# Tuning a minibinder against the flagellar chaperone FliS

The target is the flagellar secretion chaperone FliS from Bacillota: MKDSLYSQYSLNAVMTASPGELTLMLFNGAVRFIRQGLNFAEEKNIEGAHNAIIRAQEIIQHLNGTLNMDYEVSKNLAMLYDYIVRRLTEANIKKDGQILKEALDLVEDLRNTWAEALKLAGPASAAGL

The starting binder has 81 residues: QSSSLSSEDIARLGSEALKEHFKKAKSPEAISEILNNLFTPGYAERASALVLEVKKELRANGEDGDDLDEDLRELRRERRR

Here is the predicted structure of the unmutated complex.
């Protein structure tokens, strides 16, 4: 009963989310997968680390591929996303936790910046203006 | 005389540019415009599908996928009070 109600509440949040809100959820997802990759690399679980890092890359590549490039800030974001994907690729090849931590810090900074912007935008972001 | 900017330096500038863009926005409406206009048409449908897929995968891995949007749900609850 509680799990069903909680799942329904979570589904409704996704179904009503604005573009900015969906992006926050995707940043959170990427953070989770990079942290999983760090844990698996620390455990010497190569397959687990590989799978987690690939999923994080897929999220960032999706964000990069959906930018509206008419905006100058989108060009800057695209370069940041590209760098994150390249660092994740190198971390995956080397199973290097320090490179993973660098990528994690970048995604967390983006996530925090985005969350603060959503907070400041308030109901206007939900209404789409 | 520094060498040319590295990819790392360019990425750091991208993060700073986003922060400056939001700082220059003087109203909730201006920030909302930035948040909603950075995406190609159809983004919401593709992004929501990806979010649901990610939640499902996290749950299959023993994580709580519902935490992806907990901050957002709390923000919405606070605004209704």

The site is a broad, mostly helical surface. Binder helices 1 and 2 lie against target Tyr83, Trp114 and Ala117, a loop runs past target Thr66, and helices 3 and 4 meet the target's N-terminal region, including Val14, Met25 and Arg32. Every structure and binding effect described here is predicted by computation, not measured.

## 1. S7Y/E29L/R76Q

The modelled interaction is essentially unchanged. On binder helix 1, Tyr7 keeps serine's contact with target Tyr83 and also reaches Glu102. On helix 4, Gln76 gives up arginine's salt bridge to target Glu21 and hydrogen bond to Thr16, while binder position 29 stays peripheral. The starting design remains the running best.

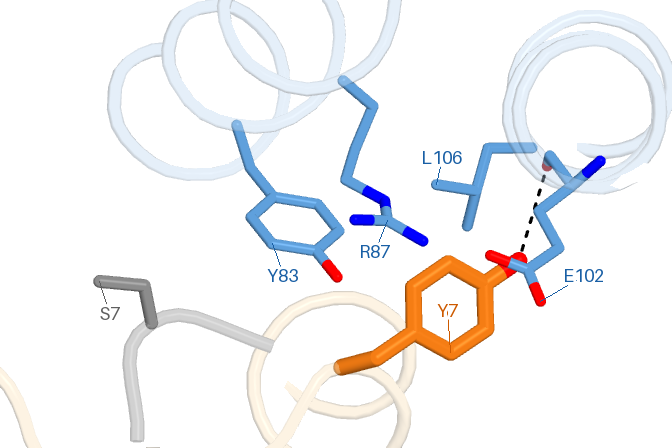
S7Y near target Tyr83 and Glu102, with the old binder overlaid on the new pose: old side chain gray, new orange, target residues blue. Here and below, any dashes link polar atoms that lie close in one sampled model; the text counts only contacts that most of the models share.

## 2. E8Q/Y43H/L75E

Predicted affinity holds steady. Tyr43, on binder helix 3, hydrogen-bonds to target Thr23; histidine keeps that bond and adds bonds to His62 and Thr66, but leaves Pro19. Binder Glu75 loses leucine's packing against target Lys119, so gains and losses may cancel.

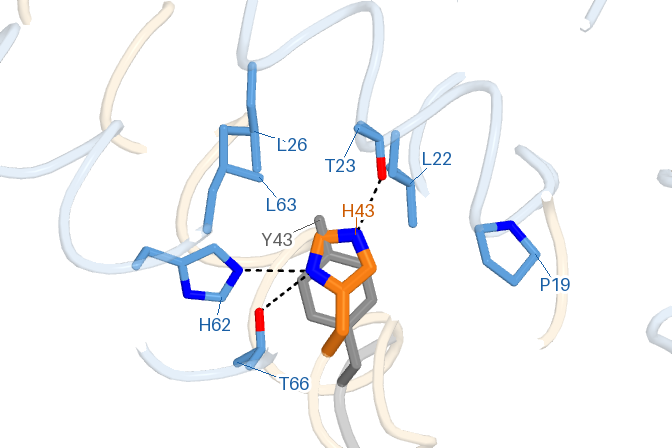
Y43H among target Pro19, Thr23, His62 and Thr66.

## 3. T40S/N61H/L75E

There is no clear predicted gain or loss. In the binder's loop, Ser40 preserves threonine's hydrogen bonds to the backbone of target Thr66 but loses the packing, suggesting the methyl group is dispensable. Binder His61 only grazes the target, and Glu75 sits near like-charged target Glu21.

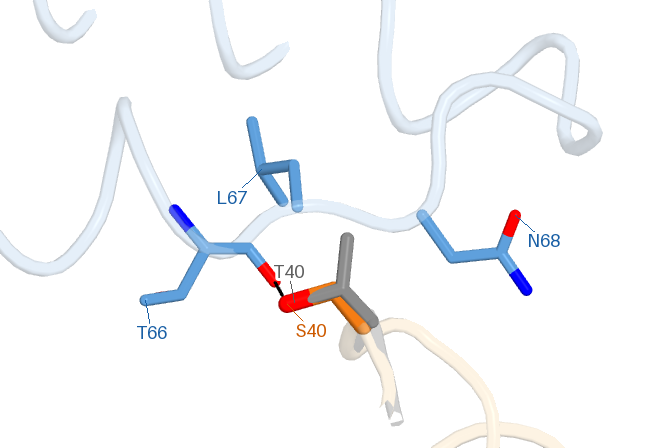
T40S beside target Thr66, Leu67 and Asn68.

## 4. E63T/D67M

This pair leaves predicted affinity about where it was. Binder Glu63 and Asp67 both lose their salt bridges to target Arg32, although Thr63 still hydrogen-bonds to target Gln36. Exposed ion pairs often contribute little because water competes for the charges, which may apply here.

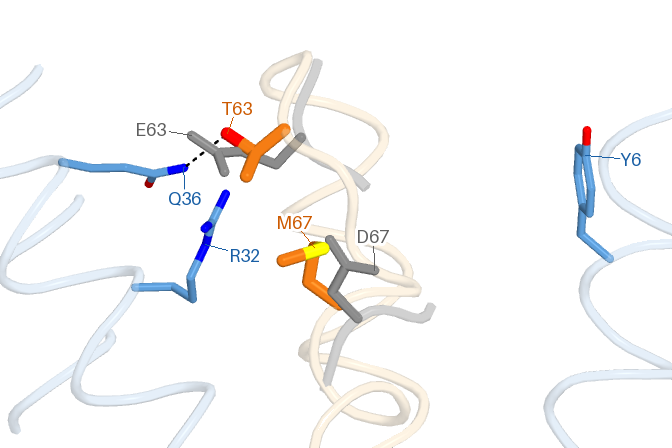
E63T/D67M near target Arg32 and Gln36.

## 5. S7P/F39M/L50M

The modelled interaction is neither stronger nor weaker. In the binder's loop, Phe39 rests on target Pro19 and Trp114; flexible methionine keeps Trp114 and exchanges Pro19 for Thr23 and Leu67. Binder Met50 adds target Ile59 to leucine's contacts, and Pro7 still meets target Tyr83.

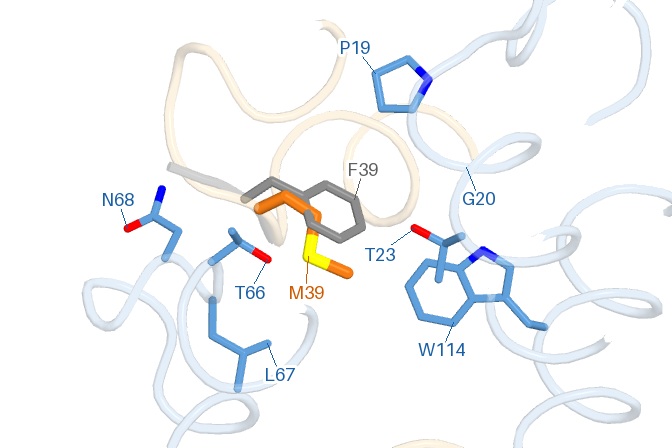
F39M among target Pro19, Thr23, Leu67 and Trp114.

## 6. S48I/R73W

Predicted affinity stays level. On binder helix 3, Ile48 extends serine's contact with target Leu22 to Val14 and Met15. Binder Trp73 reaches target Tyr6 and Tyr9, where arginine had no stable partner. The contacts do not explain why this extra packing brings no benefit.

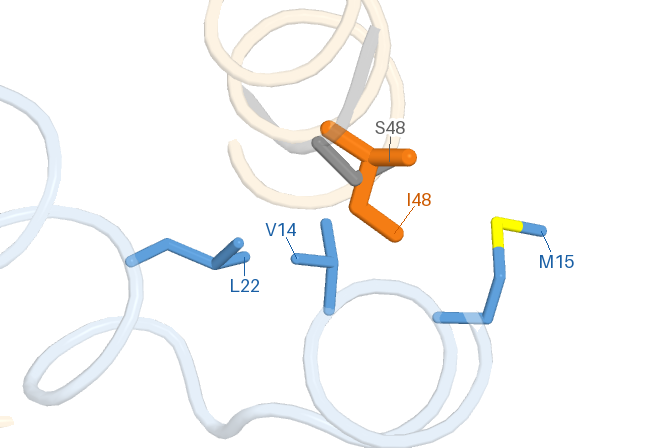
S48I beside target Val14, Met15 and Leu22.

## 7. E8M/E57P/D66E

Little changes in the modelled interaction. Pro57, in binder helix 3, still lies against target Phe33 and Arg55 but cannot keep glutamate's salt bridge to Arg55, which therefore seems expendable. Binder Met8 and Glu66 find no lasting partners.

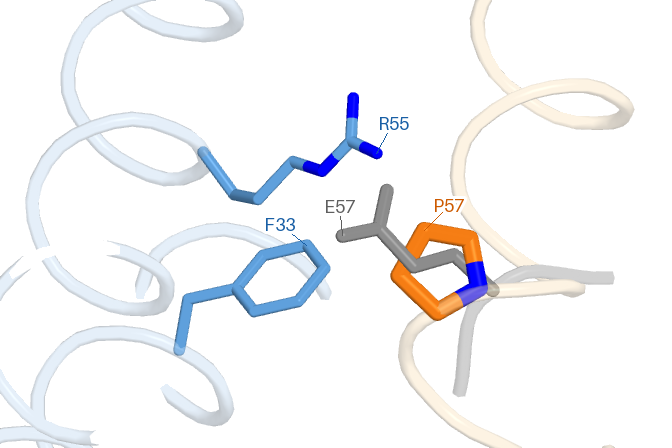
E57P against target Phe33 and Arg55.

## 8. K55H/N61I/D71E

The prediction is a tie with the running best. On binder helix 3, His55 loses lysine's hydrogen bond to target Ser10 and its packing on Val14, while Ile61 settles against target Phe33 and Gln36, perhaps compensating. Binder Glu71 lacks aspartate's salt bridge to target Arg111 in this model.

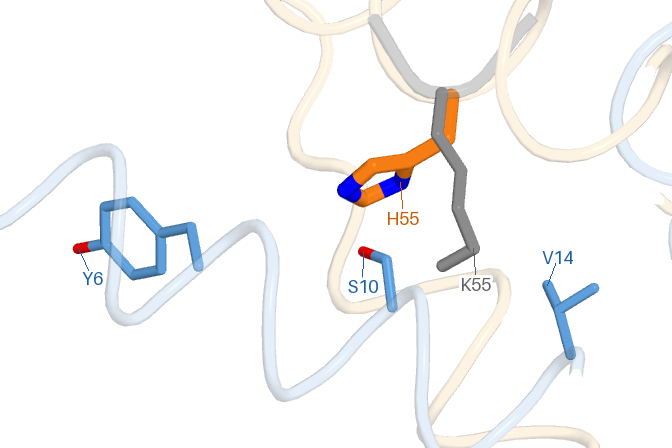
K55H near target Tyr6, Ser10 and Val14.

## 9. I10H/V51E/E70N

No appreciable shift in affinity is predicted. Val51, on binder helix 3, sits among target Val14, Met25 and Leu26, and glutamate retains all but Leu26. A charge here would normally be costly, but its carbon stem may supply enough packing. Binder His10 keeps isoleucine's contact with target Met79.

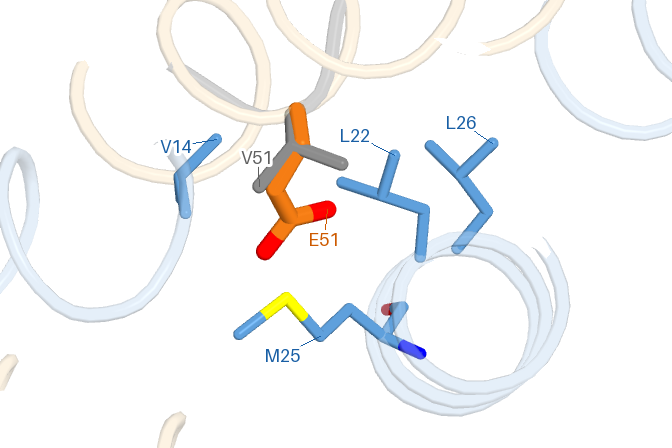
V51E among target Val14, Leu22, Met25 and Leu26.

## 10. P28N/F39K/A47V

The result is a large predicted loss. Binder Lys39 keeps phenylalanine's contact with target Pro19 but leaves Trp114, and binder Leu18 and Phe22 also lose that tryptophan. Asn28 and Val47 of the binder each gain a neighbour. A charge disturbing the hydrophobic cluster is a plausible cause, though no mutation is tested alone. The starting design is still the running best.

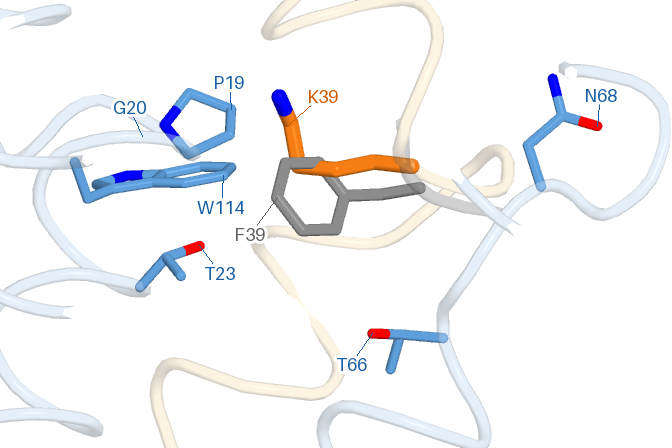
F39K near target Pro19, Thr23 and Trp114.

## 11. E8Q/I31V

Predicted affinity hardly moves. On binder helix 2, Val31 touches the same target residues as isoleucine (Ala117, Leu120 and Ala121), so a slightly smaller hydrophobic side chain appears sufficient. Binder Gln8 remains at the fringe.

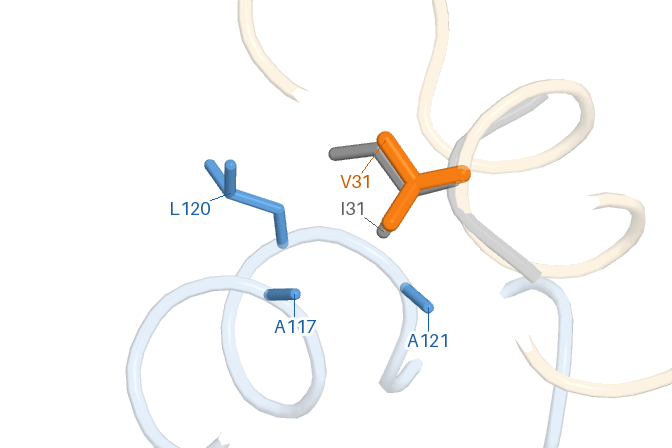
I31V against target Ala117, Leu120 and Ala121.

## 12. F39H/S48R

The modelled interaction gets stronger, and this design becomes the running best. Binder His39 moves from target Pro19 and Trp114 to Thr23, Thr66 and Leu67, so direct contact between position 39 and Trp114 is apparently not essential.

Binder Arg48 covers target Val14, Met15 and Leu22, as isoleucine did in design 6, but also hydrogen-bonds to the backbone of Val14 and Ala17. Arginine suits such a spot because its long stem packs while its tip donates to carbonyl oxygens. Either mutation, or both, could account for the gain.

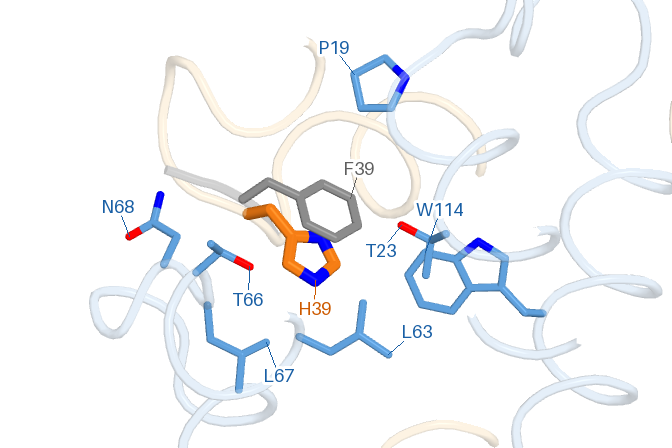
F39H among target Pro19, Thr23, Thr66, Leu67 and Trp114.

## 13. E8W/L35F/L68A

Against the new running best, predicted affinity decreases. Binder Trp8 gains packing on target Tyr83 and Leu106. Phe35, on helix 2, keeps leucine's contacts with target Trp114, Ala117 and Leu118, but binder Leu18 and Lys19 lose target Thr113, possibly because the larger rings shift the helices. Binder Ala68 also gives up leucine's packing and backbone hydrogen bond with target Asn28. These mutations are dropped.

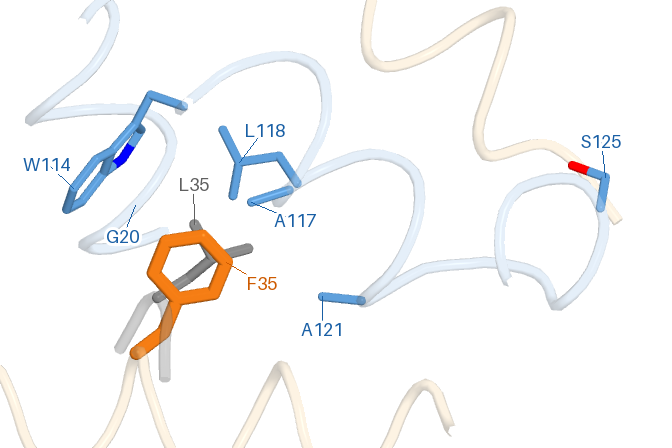
L35F beside target Trp114, Ala117 and Leu118.

## 14. E8L/D71E/L72V

This combination brings a predicted gain and becomes the running best, carrying F39H/S48R forward. Binder Glu8 sat near like-charged target Glu102; leucine removes that repulsion and packs against Tyr83, Glu102 and Leu106. Glutamine and methionine also removed the charge without packing there, in designs that tied, so fit may matter more than neutrality.

On binder helix 4, Glu71 packs against target Leu24 and forms a salt bridge with Arg111, which aspartate lacked in the previous running best. The same mutation made no such bridge in design 8, so its role seems to depend on context. Binder Val72 keeps target Glu21 and Met25 but releases Ala13.

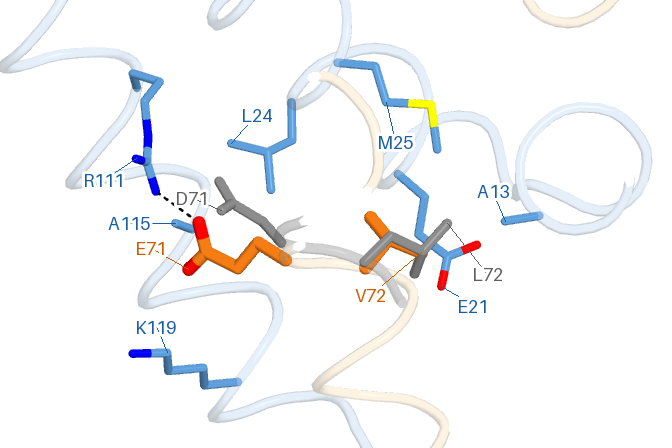
L72V/D71E near target Glu21, Leu24, Met25 and Arg111.

## 15. L8S/E63I/D69G

The modelled interaction gets weaker. Binder Ser8 loses leucine's packing, and Ile63 loses glutamate's bonds to target Arg32 and Gln36. On helix 4, Gly69 removes aspartate's hydrogen bond to target Ser10 and its packing against Ser10, Val14 and Met25; glycine may also loosen the helix. Any of these could contribute, and none is kept.

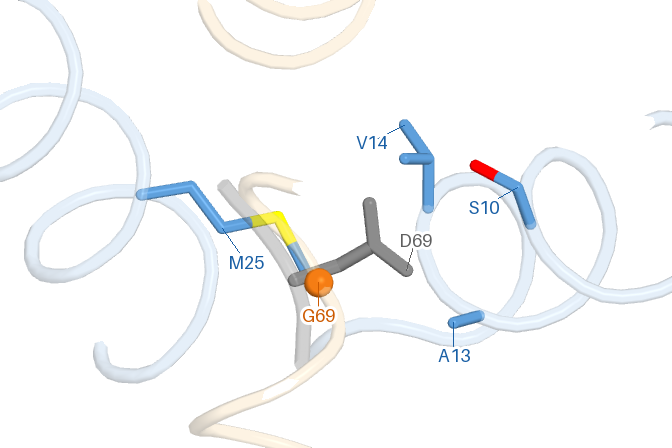
D69G near target Ser10, Val14 and Met25.

## 16. V51T/D69H/E70D

A predicted loss follows, leaving the running best unchanged. Binder His69 packs against target Ser10, Ala13 and Met25 but lacks aspartate's hydrogen bond to Ser10. Binder Thr51 loses target Leu26, and Asp70 makes no stable contact. Since Glu51 lost Leu26 in a design that tied, position 69 is the likelier cause, though this is not isolated.

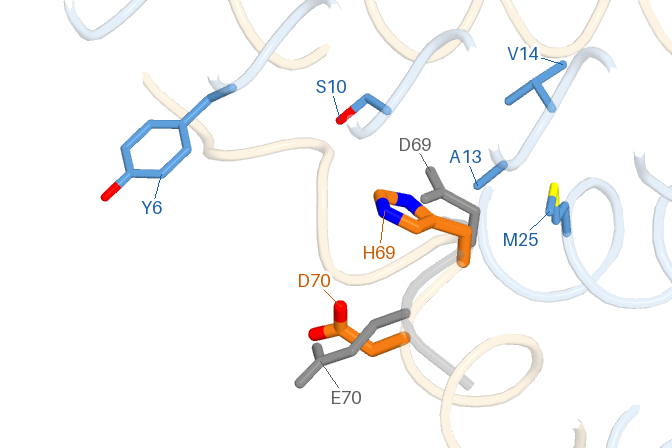
D69H/E70D near target Ser10, Ala13, Val14 and Met25.

## What FliS wants from a binder

The overall best is design 14, which carries E8L/F39H/S48R/D71E/L72V and shows a large predicted gain over the start: QSSSLSSLDIARLGSEALKEHFKKAKSPEAISEILNNLHTPGYAERARALVLEVKKELRANGEDGDDLDEEVRELRRERRR

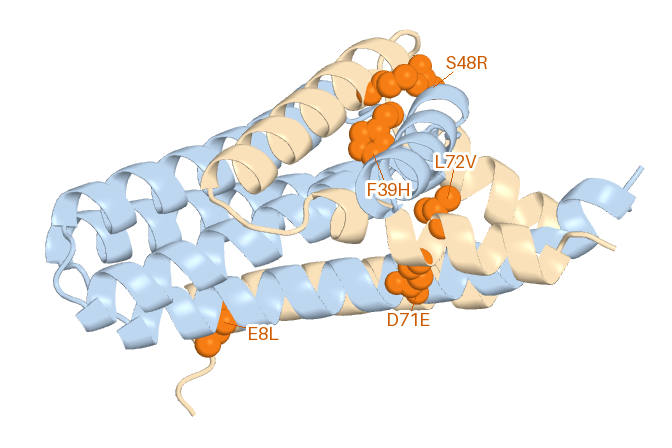
The final complex, with the target pale blue, the binder pale orange and side chains that differ from the start as orange spheres.

The predictions favor a hydrophobic core of binder Leu18, Phe22, Leu35 and Leu38 around target Trp114, with isoleucine or valine at 31 beside it. On helix 3, binder Leu50, Val51, Val54 and Leu58 cover the target surface from Val14 and Leu26 to Phe33 and Ile59. Between these patches, binder Leu38 and Thr40 hydrogen-bond to the target backbone. Several of these positions were never varied, so their importance is inferred from contacts.

Elsewhere on the binder, the favored residues are leucine at 8 against target Tyr83 and Leu106, histidine at 39, arginine at 48 reaching the target backbone, aspartate at 69 bonding to target Ser10, and glutamate at 71 facing target Arg111, alongside valine at 72. All were judged in combination with other changes.

The predictions argue most strongly against the combination containing lysine at binder position 39. They also suggest caution about enlarging Leu35, trimming Leu8 or Leu68, and replacing Asp69. Salt bridges to target Arg32 and Arg55 appear more negotiable, and extra packing alone does not reliably raise predicted affinity.